# Side-chain swaps in a nanobody against a SpoIIAA-like protein

The target is a SpoIIAA-like protein from Actinomycetota, possibly one domain of a longer chain.

Target sequence: MLKRISGMPAGTFGFEAIGKVDDDDVEDTVAPVLRNHIAQGGKVRVLYLLGPRMRKYEADAFGEKVRSVAHHPSAYEKVAVVTDEEWLRPALRVLSVLAPGQIRGFPVSALDAAKSWVSEGFEERGRPLTTP

Its site is mostly helical, with hydrophobic side chains bordered by charged ones. The binder is a nanobody, and both chains are numbered sequentially, without an antibody scheme.

Starting nanobody: DVQLVESGGGLVQAGGSLRLSCAASGFTPDFTIMYWGRQAPGKGREWVSGILVSKNAKAYASSVKGRFTISRDNAKNTLYLQMNNLKPEDTALYYCAKIDFGKKGVKLYWGQGTQVTVSS

Predicted structure:
Amino acid sequence: MLKRISGMPAGTFGFEAIGKVDDDDVEDTVAPVLRNHIAQGGKVRVLYLLGPRMRKYEADAFGEKVRSVAHHPSAYEKVAVVTDEEWLRPALRVLSVLAPGQIRGFPVSALDAAKSWVSEGFEERGRPLTTP
Amino acid sequence: DVQLVESGGGLVQAGGSLRLSCAASGFTPDFTIMYWGRQAPGKGREWVSGILVSKNAKAYASSVKGRFTISRDNAKNTLYLQMNNLKPEDTALYYCAKIDFGKKGVKLYWGQGTQVTVSS
């Protein structure tokens, strides 16, 4: 299943893979949220946590997401993929060349850094930087 | 069936060059990534360089950028890695891999590897 992560930074979406993930999880959980945001004129800032609670991510569901980003890069501002899966890291390194600064992989230990990265620049409208 | 067969490894002195080849069969041209990885004795696998075939987009690990060049010959369905200015720390088993992102899902294929040994 894909579960929406609570406590995501403003303007961002987070989804955690738990157990088995299939096409229905993507279409029922992720797609409605992202389509609604795009329909309101927003661009997608999303984090996917493929962490230790994931048992299996079905190939159809994963392949569909990769193709969606590759075919519609203007709909996405930032895509963070948080994973320790060895097969996925090589793919993310190459895919990030297609959209520099838009797609980035993180180890599971760096989840907080991924949350910070995916939210970079979102609050620039009228909000002054508070210095230390 | 997809088969990946690496060749071109060998013994070379530091500062030297080698060109690795990976002959692939059953190649799917749509959304496919091919890459080189390496594994030194007693260490985990390290990603070296990759290419997105349909877009000719190339990426390199920081440790090899500027020294290694990945390329592909579409007519021969062959992936290459030109390795220049080789260092002893480049000593490893180098393997080719292919990731297909098809409608039937993600499929991962590996070659058996070719040994590269760089002497000081």
């Amino acid at each position: 299943m894909l579960k929406r992560i609570s406590g995501m930074p403003a303007g961002t979406f987070g989804f955690e893979a738990i157990g088995k993930v299939d096409d229905d999880d993507v279409e029922d959980t992720v797609a409605p949220v992202l389509r609604n945001h795009i329909a309101q004129g927003g661009k997608v800032r999303v984090l996917y946590l493929l962490g230790p609670r994931m048992r299996k991510y079905e190939a159809d569901a994963f392949g569909e997401k990769v193709r969606s980003v590759a075919h519609h890069p203007s709909a996405y501002e930032k895509v963070a993929v948080v994973t320790d899966e060895e097969w996925l890291r090589p793919a993310l390194r190459v895919l990030s060349v297609l959209a520099p600064g838009q797609i980035r992989g993180f180890p599971v230990s760096a989840l907080d850094a991924a949350k910070s990265w995916v939210s970079e620049g979102f609050e620039e409208r009228g909000r002054p930087l508070t210095t230390p | 069936d997809v088969q990946l067969v690496e060749s071109g490894g060998g013994l070379v002195q530091a500062g030297g060059s080698l060109r690795l080849s990976c002959a692939a069969s059953g190649f799917t041209p749509d959304f496919t990534i091919m890459y080189w990885g390496r594994q030194a004795p007693g260490k985990g696998r390290e990603w070296v360089s990759g290419i997105l075939v349909s877009k000719n987009a190339k990426a390199y690990a920081s440790s090899v950028k500027g020294r290694f060049t990945i390329s592909r010959d579409n007519a021969k369905n062959t992936l290459y890695l030109q390795m220049n200015n080789l260092k002893p720390e480049d000593t490893a088993l180098y393997y080719c891999a292919k990731i297909d992102f098809g409608k039937k899902g993600v499929k991962l294929y590996w070659g058996q590897g070719t040994q590269v040994t760089v002497s000081s």

The site spans target K56 to H71, including F62 and V66, and target E86 to L98, including W87, P90, A91 and V94. The nanobody meets it with all three binding loops (CDR1 to CDR3) and framework W47. All structures and outcomes here are computed, not measured, and real binding may differ. Each step applies swaps to the baseline, the best nanobody so far. Residues belong to the nanobody unless marked as the target's.

Step 1. P29S/D30S/F31I/G102T is predicted to be harmful, and the baseline stays. In CDR1, F31 lies against target V66, A70 and L95, whereas the smaller I31 finds no lasting partner. The other positions make no stable contact before or after. Losing the ring's reach in this pose is a plausible cost, though no swap is isolated.

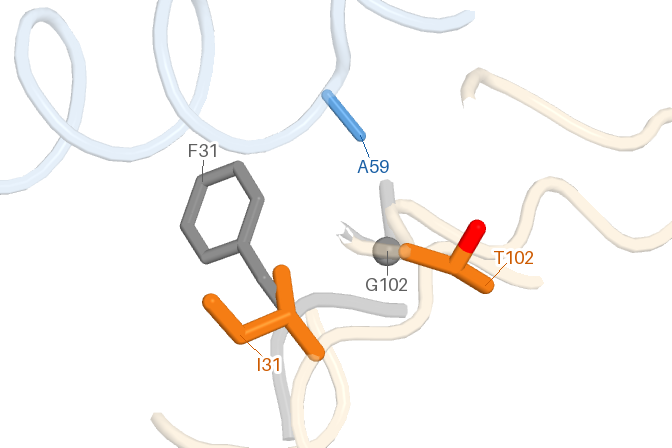
F31I and G102T near target A59, old binder overlaid on the new pose, with old side chains gray, new ones orange and target residues blue. Here and below, any dashes link polar atoms that lie close in one sampled model; only those that persist from model to model count as bonds in the text.

Step 2. K55F/A57V/F101W/V106A is predicted to be helpful and becomes the baseline. The pose shifts. In CDR2, F55 meets target V66 and A70 where lysine met target L98, and V57 adds target V97 to its contact with target L98. In CDR3, F101 touched target F62 and V66, while the larger W101 spans target E58, A59, F62 and W87. A106 keeps target W87 but leaves target F62, and the K103 backbone gains a hydrogen bond to target K56. Broader nonpolar coverage may explain the gain.

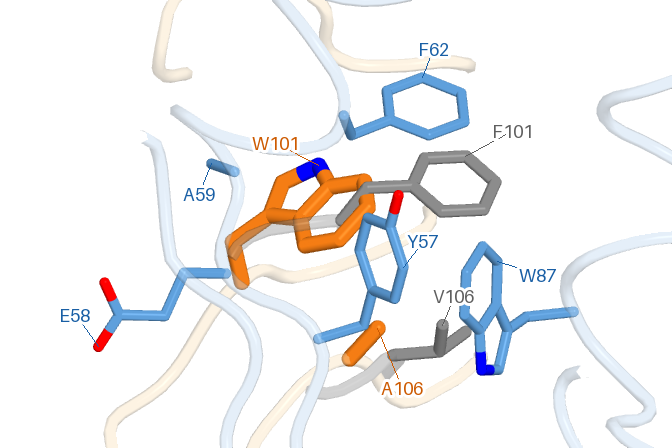
F101W and V106A with target Y57, E58, A59, F62 and W87, old binder overlaid on the new pose.

Step 3. G50W/A59G/I99F/A106W is predicted to be harmful and is dropped. The nanobody sits differently: W50 reaches target P90, G59 loses target V94, and positions 99 and 106 both leave target W87. F99 lies against target L88, A91 and L95, while W106 finds target F62, G63, V81 and L88. The added bulk probably forces a less favorable arrangement despite these new contacts.

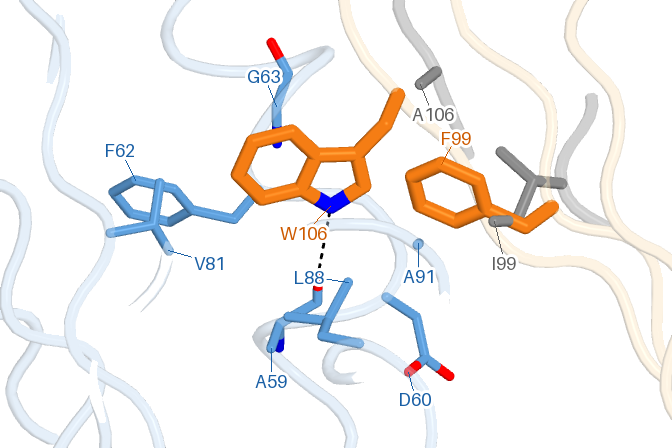
A106W and I99F with target F62, G63, V81, L88 and A91, old binder overlaid on the new pose.

Step 4. G105Q/L108W is predicted to be harmful, so neither swap stays. Q105 only grazes target E85. W108 keeps leucine's contact with target W87 and adds target E86, but W101 loses target E58 and K103 loses its hydrogen bond. The larger side chains may disturb how CDR3 sits.

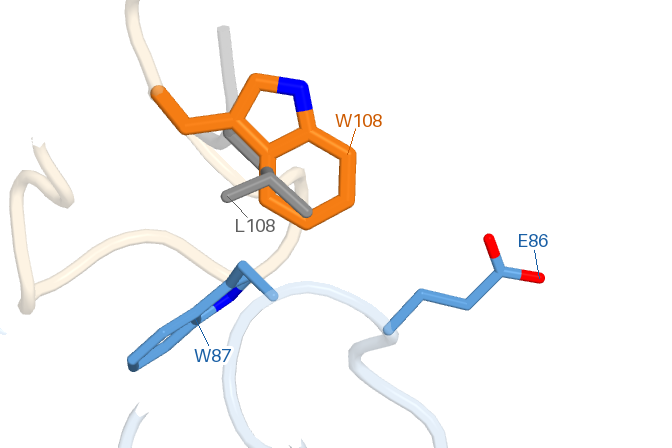
L108W beside target E86 and W87.

Step 5. F31I/I99L/K103R is predicted to be helpful, and all three swaps carry forward. I31 keeps target G63 and V66 and trades target R67 for F62. L99 keeps target W87 and trades target A91 for F62. R103 retains the backbone bond to target K56, and W101 gains a hydrogen bond to the backbone of target Y57 while leaving target W87. Gathering aliphatic side chains around target F62 may be the benefit. F31I also appears in step 1, with a different pose and different companions, so its value seems to depend on context.

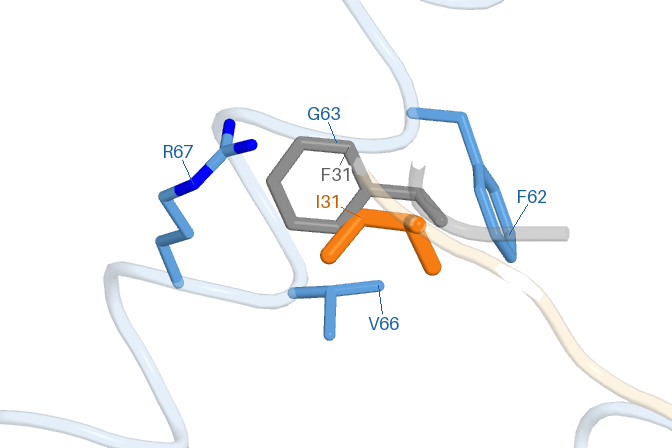
F31I with target F62, G63, V66 and R67.

Step 6. D30S/T32S is predicted to be strongly harmful and is discarded. D30 only brushes target R67, and T32 and both serines make no stable contact, so direct contacts explain little. Neighboring I33 loses target F62, V94 and L95, suggesting that the original pair helps position CDR1.

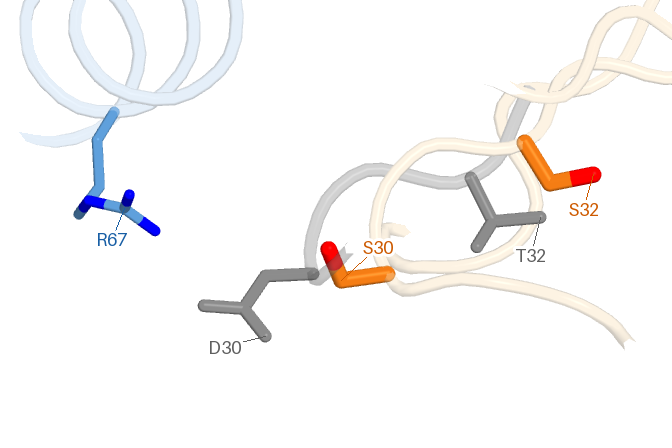
D30S and T32S with target R67.

Step 7. M34Y/S54D is predicted to be helpful and joins the baseline. Neither position holds a contact with the target before or after, and I33 loses target A91, V94 and L95. The contacts do not explain this gain, though an effect on loop shape is possible.

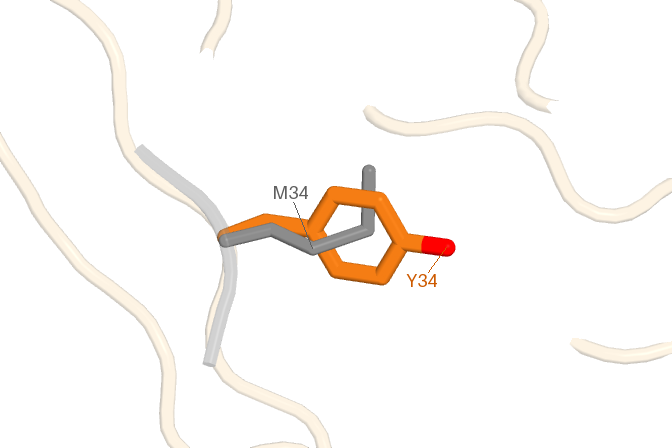
M34Y, with no target residue near enough to draw.

Step 8. I31F/F55K/W101F/A106V is predicted to be very harmful, and the baseline stands. These swaps restore four starting residues. Position 55 leaves target R67, A70 and H71 for target L98, and position 106 leaves target W87 for F62. F31 returns to target V66, A70 and L95. F101 lacks the ring NH with which tryptophan can bond to the backbone of target Y57, and Y35 loses its hydrogen bond to the backbone of target A91. The replaced residues appear to support the pose as a group.

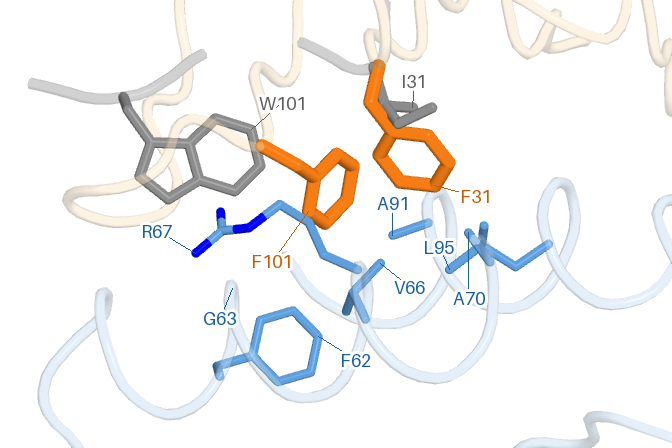
W101F and I31F with target F62, V66, R67, A70 and L95, old binder overlaid on the new pose.

Step 9. L99Y/R103S/L108I is predicted to be severely harmful and is set aside. In the baseline, both leucines rest against target W87, and L99 also meets target F62. The variant cannot be placed reliably, so its contacts are unknown. A bulky tyrosine or a differently branched isoleucine may fit poorly against these rings.

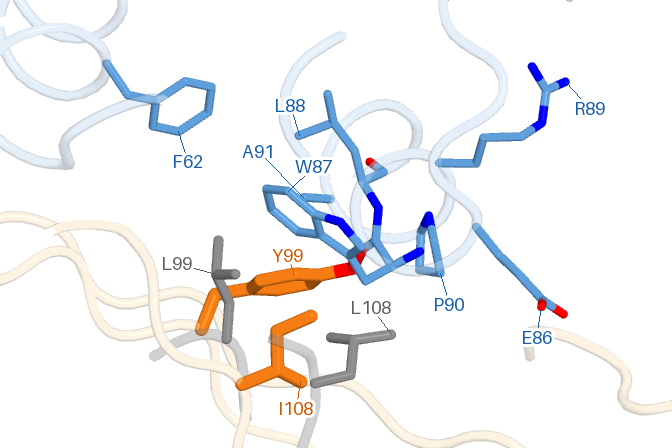
L99Y and L108I with target F62 and E86 through A91.

Step 10. I33L/Y35I/W101R/R103K is predicted to be harmful and is not kept. R101 forms a salt bridge with target D60 but gives up tryptophan's hydrogen bond and broad packing. I35 retains only target P90, losing target A91 and V94, and L33 moves from target F62 to those two residues. Position 103 still grazes target K56. The new charge pair seems not to repay the losses.

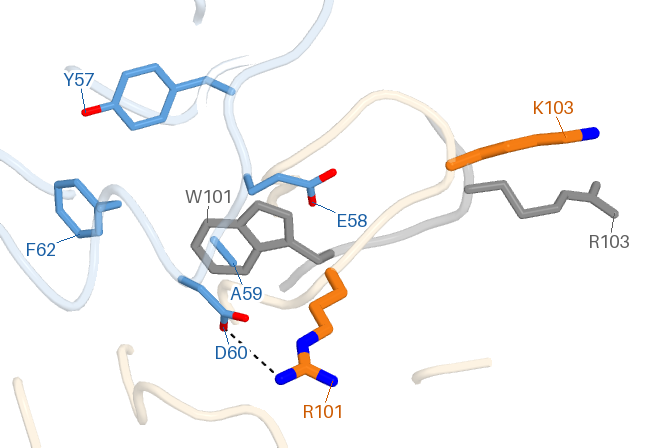
W101R and R103K with target Y57, E58, A59, D60 and F62.

Step 11. D30S/G50D/K107Y is predicted to be strongly harmful, leaving the baseline unchanged. In that baseline, D30 forms a salt bridge with target R67, while G50 and K107 lightly touch target V94 and W87 respectively. The variant's placement is uncertain. Serine cannot supply the charge, and D50 may put a carboxylate against a nonpolar surface.

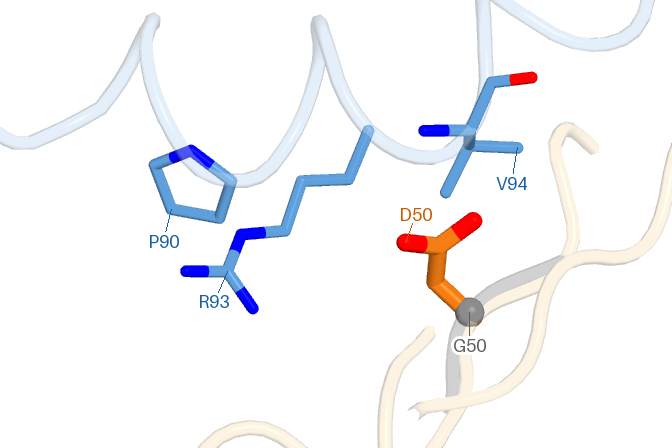
G50D with target P90, R93 and V94, the variant overlaid on the earlier pose.

Step 12. I33L/L52M/A59F/L108W is predicted to be very harmful and is rejected. The swaps alter four nonpolar contacts: I33 with target F62, L52 with target V66 and L98, A59 with target V94, and L108 with target W87. No dependable pose emerges, so crowding by the new rings is only a guess.

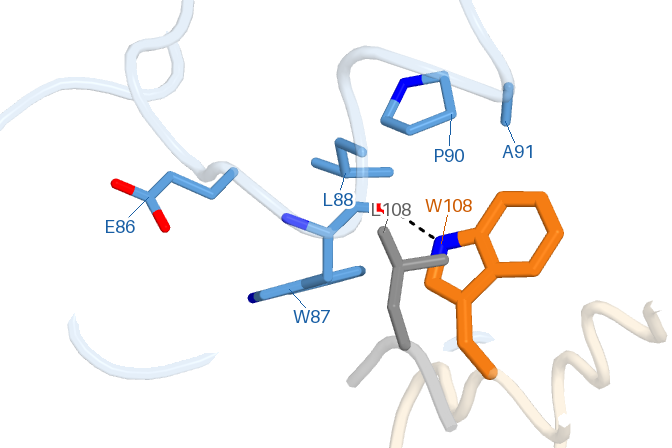
L108W with target E86, W87, L88, P90 and A91.

Step 13. D30S/I31V/W101G is predicted to be severely harmful, and none of it carries forward. V31 still covers target G63 and V66 and adds target R67, but S30 loses the salt bridge. G101 merely skims target A59, where tryptophan engaged target Y57, E58, A59 and F62. Removing the large ring and the charge pair is the likely cost.

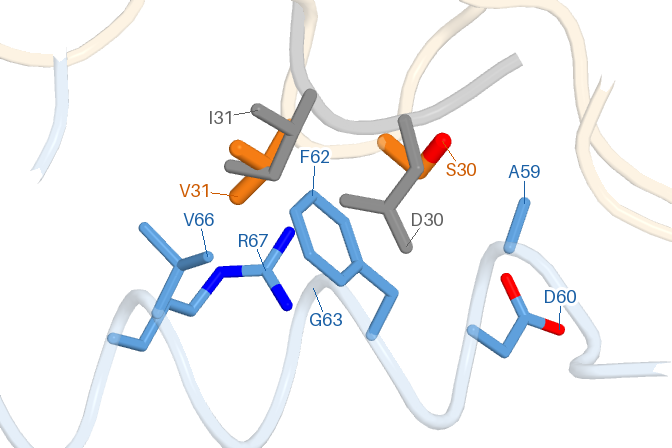
I31V and D30S with target A59, D60, F62, G63, V66 and R67.

Step 14. L52Y/V57K/A106L/L108Y is predicted to be strongly harmful and is dropped. Baseline L52 and V57 share target L98, while A106 and L108 share target W87. The variant has no trustworthy placement. Lysine's charge may suit the hydrophobic patch poorly, and the three enlarged side chains may lack room.

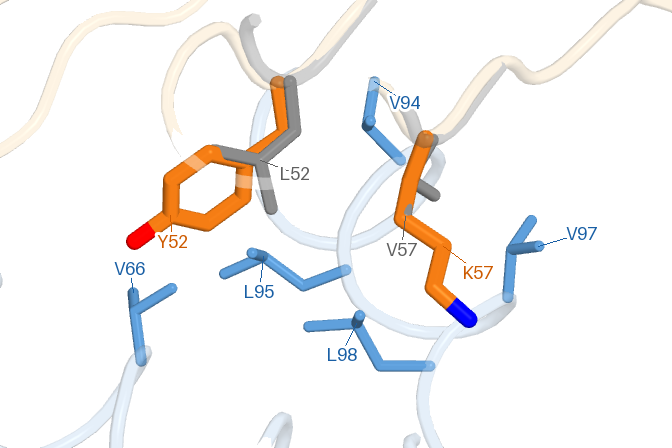
L52Y and V57K with target V66, V94, L95, V97 and L98, the variant overlaid on the earlier pose.

Step 15. F55L/L99N/R103E/G105D is predicted to be very harmful, so the baseline holds. L55 only brushes the helix that phenylalanine covered. N99 bonds to the backbone of target W87 but gives up leucine's packing against target F62 and W87. E103 and D105 form no salt bridge with target K56, and both the D30 salt bridge and the W101 hydrogen bond disappear. The added polarity seems a poor substitute for nonpolar fit.

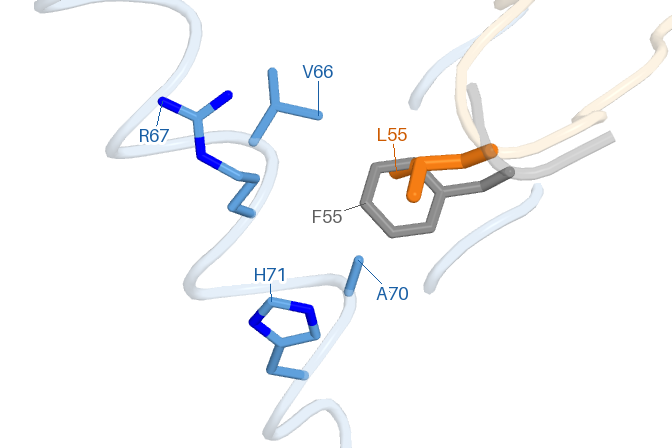
F55L with target V66, R67, A70 and H71.

Step 16. I31W/L52T/A59M is predicted to be severely harmful and is discarded. Baseline I31 meets target G63 and V66, L52 bridges target V66 and L98, and A59 meets target V94. The variant's pose is unresolved. Tryptophan and methionine may be too large here, and threonine too short to bridge.

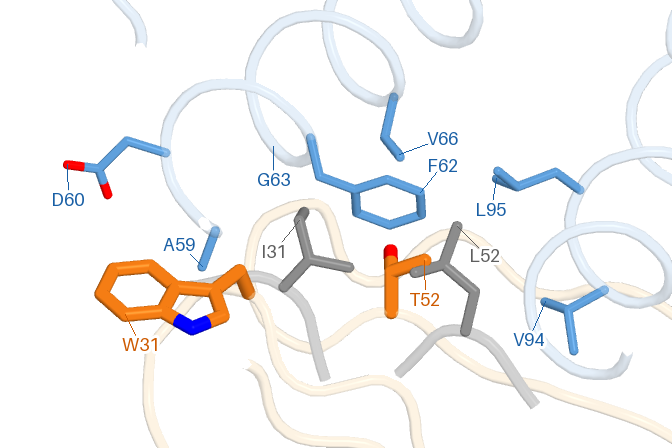
I31W and L52T with target F62, G63, V66, V94 and L95.

The best design is the baseline from step 7, predicted to be far better than the start. It carries F31I/M34Y/S54D/K55F/A57V/I99L/F101W/K103R/V106A.

Final nanobody: DVQLVESGGGLVQAGGSLRLSCAASGFTPDITIYYWGRQAPGKGREWVSGILVDFNVKAYASSVKGRFTISRDNAKNTLYLQMNNLKPEDTALYYCAKLDWGRKGAKLYWGQGTQVTVSS

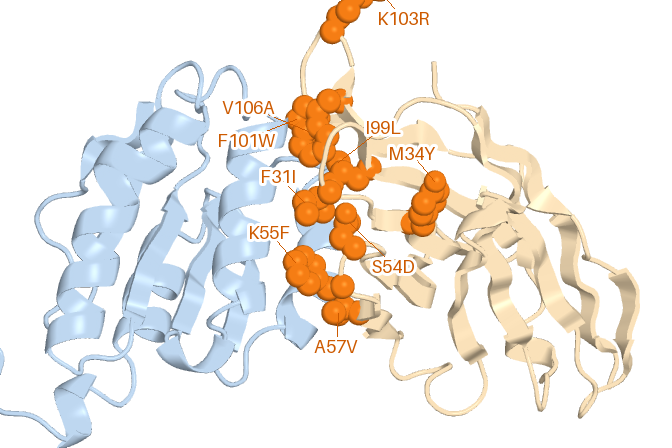
The final complex, target pale blue and nanobody pale orange, with side chains that differ from the start as orange spheres.

The predictions favor closely sized nonpolar side chains around target F62 and W87: aliphatic I33, L99 and L108, a small A106, and W101, which combines a broad ring with a hydrogen bond to the target backbone. Along target G63 to H71, they favor I31, aromatic F55 and an acidic D30 opposite target R67. Target P90 to L98 takes aromatic Y35 and W47, with Y35 also donating a hydrogen bond, and nonpolar L52, V57 and A59. Y34 and D54 are favored as a pair for reasons the contacts leave open.

The predictions disfavor combinations that enlarge positions 50, 106 or 108, put polar groups at 57 or 99, or remove D30, F55 or W101. Because every step changes several residues, each single-position preference remains an inference.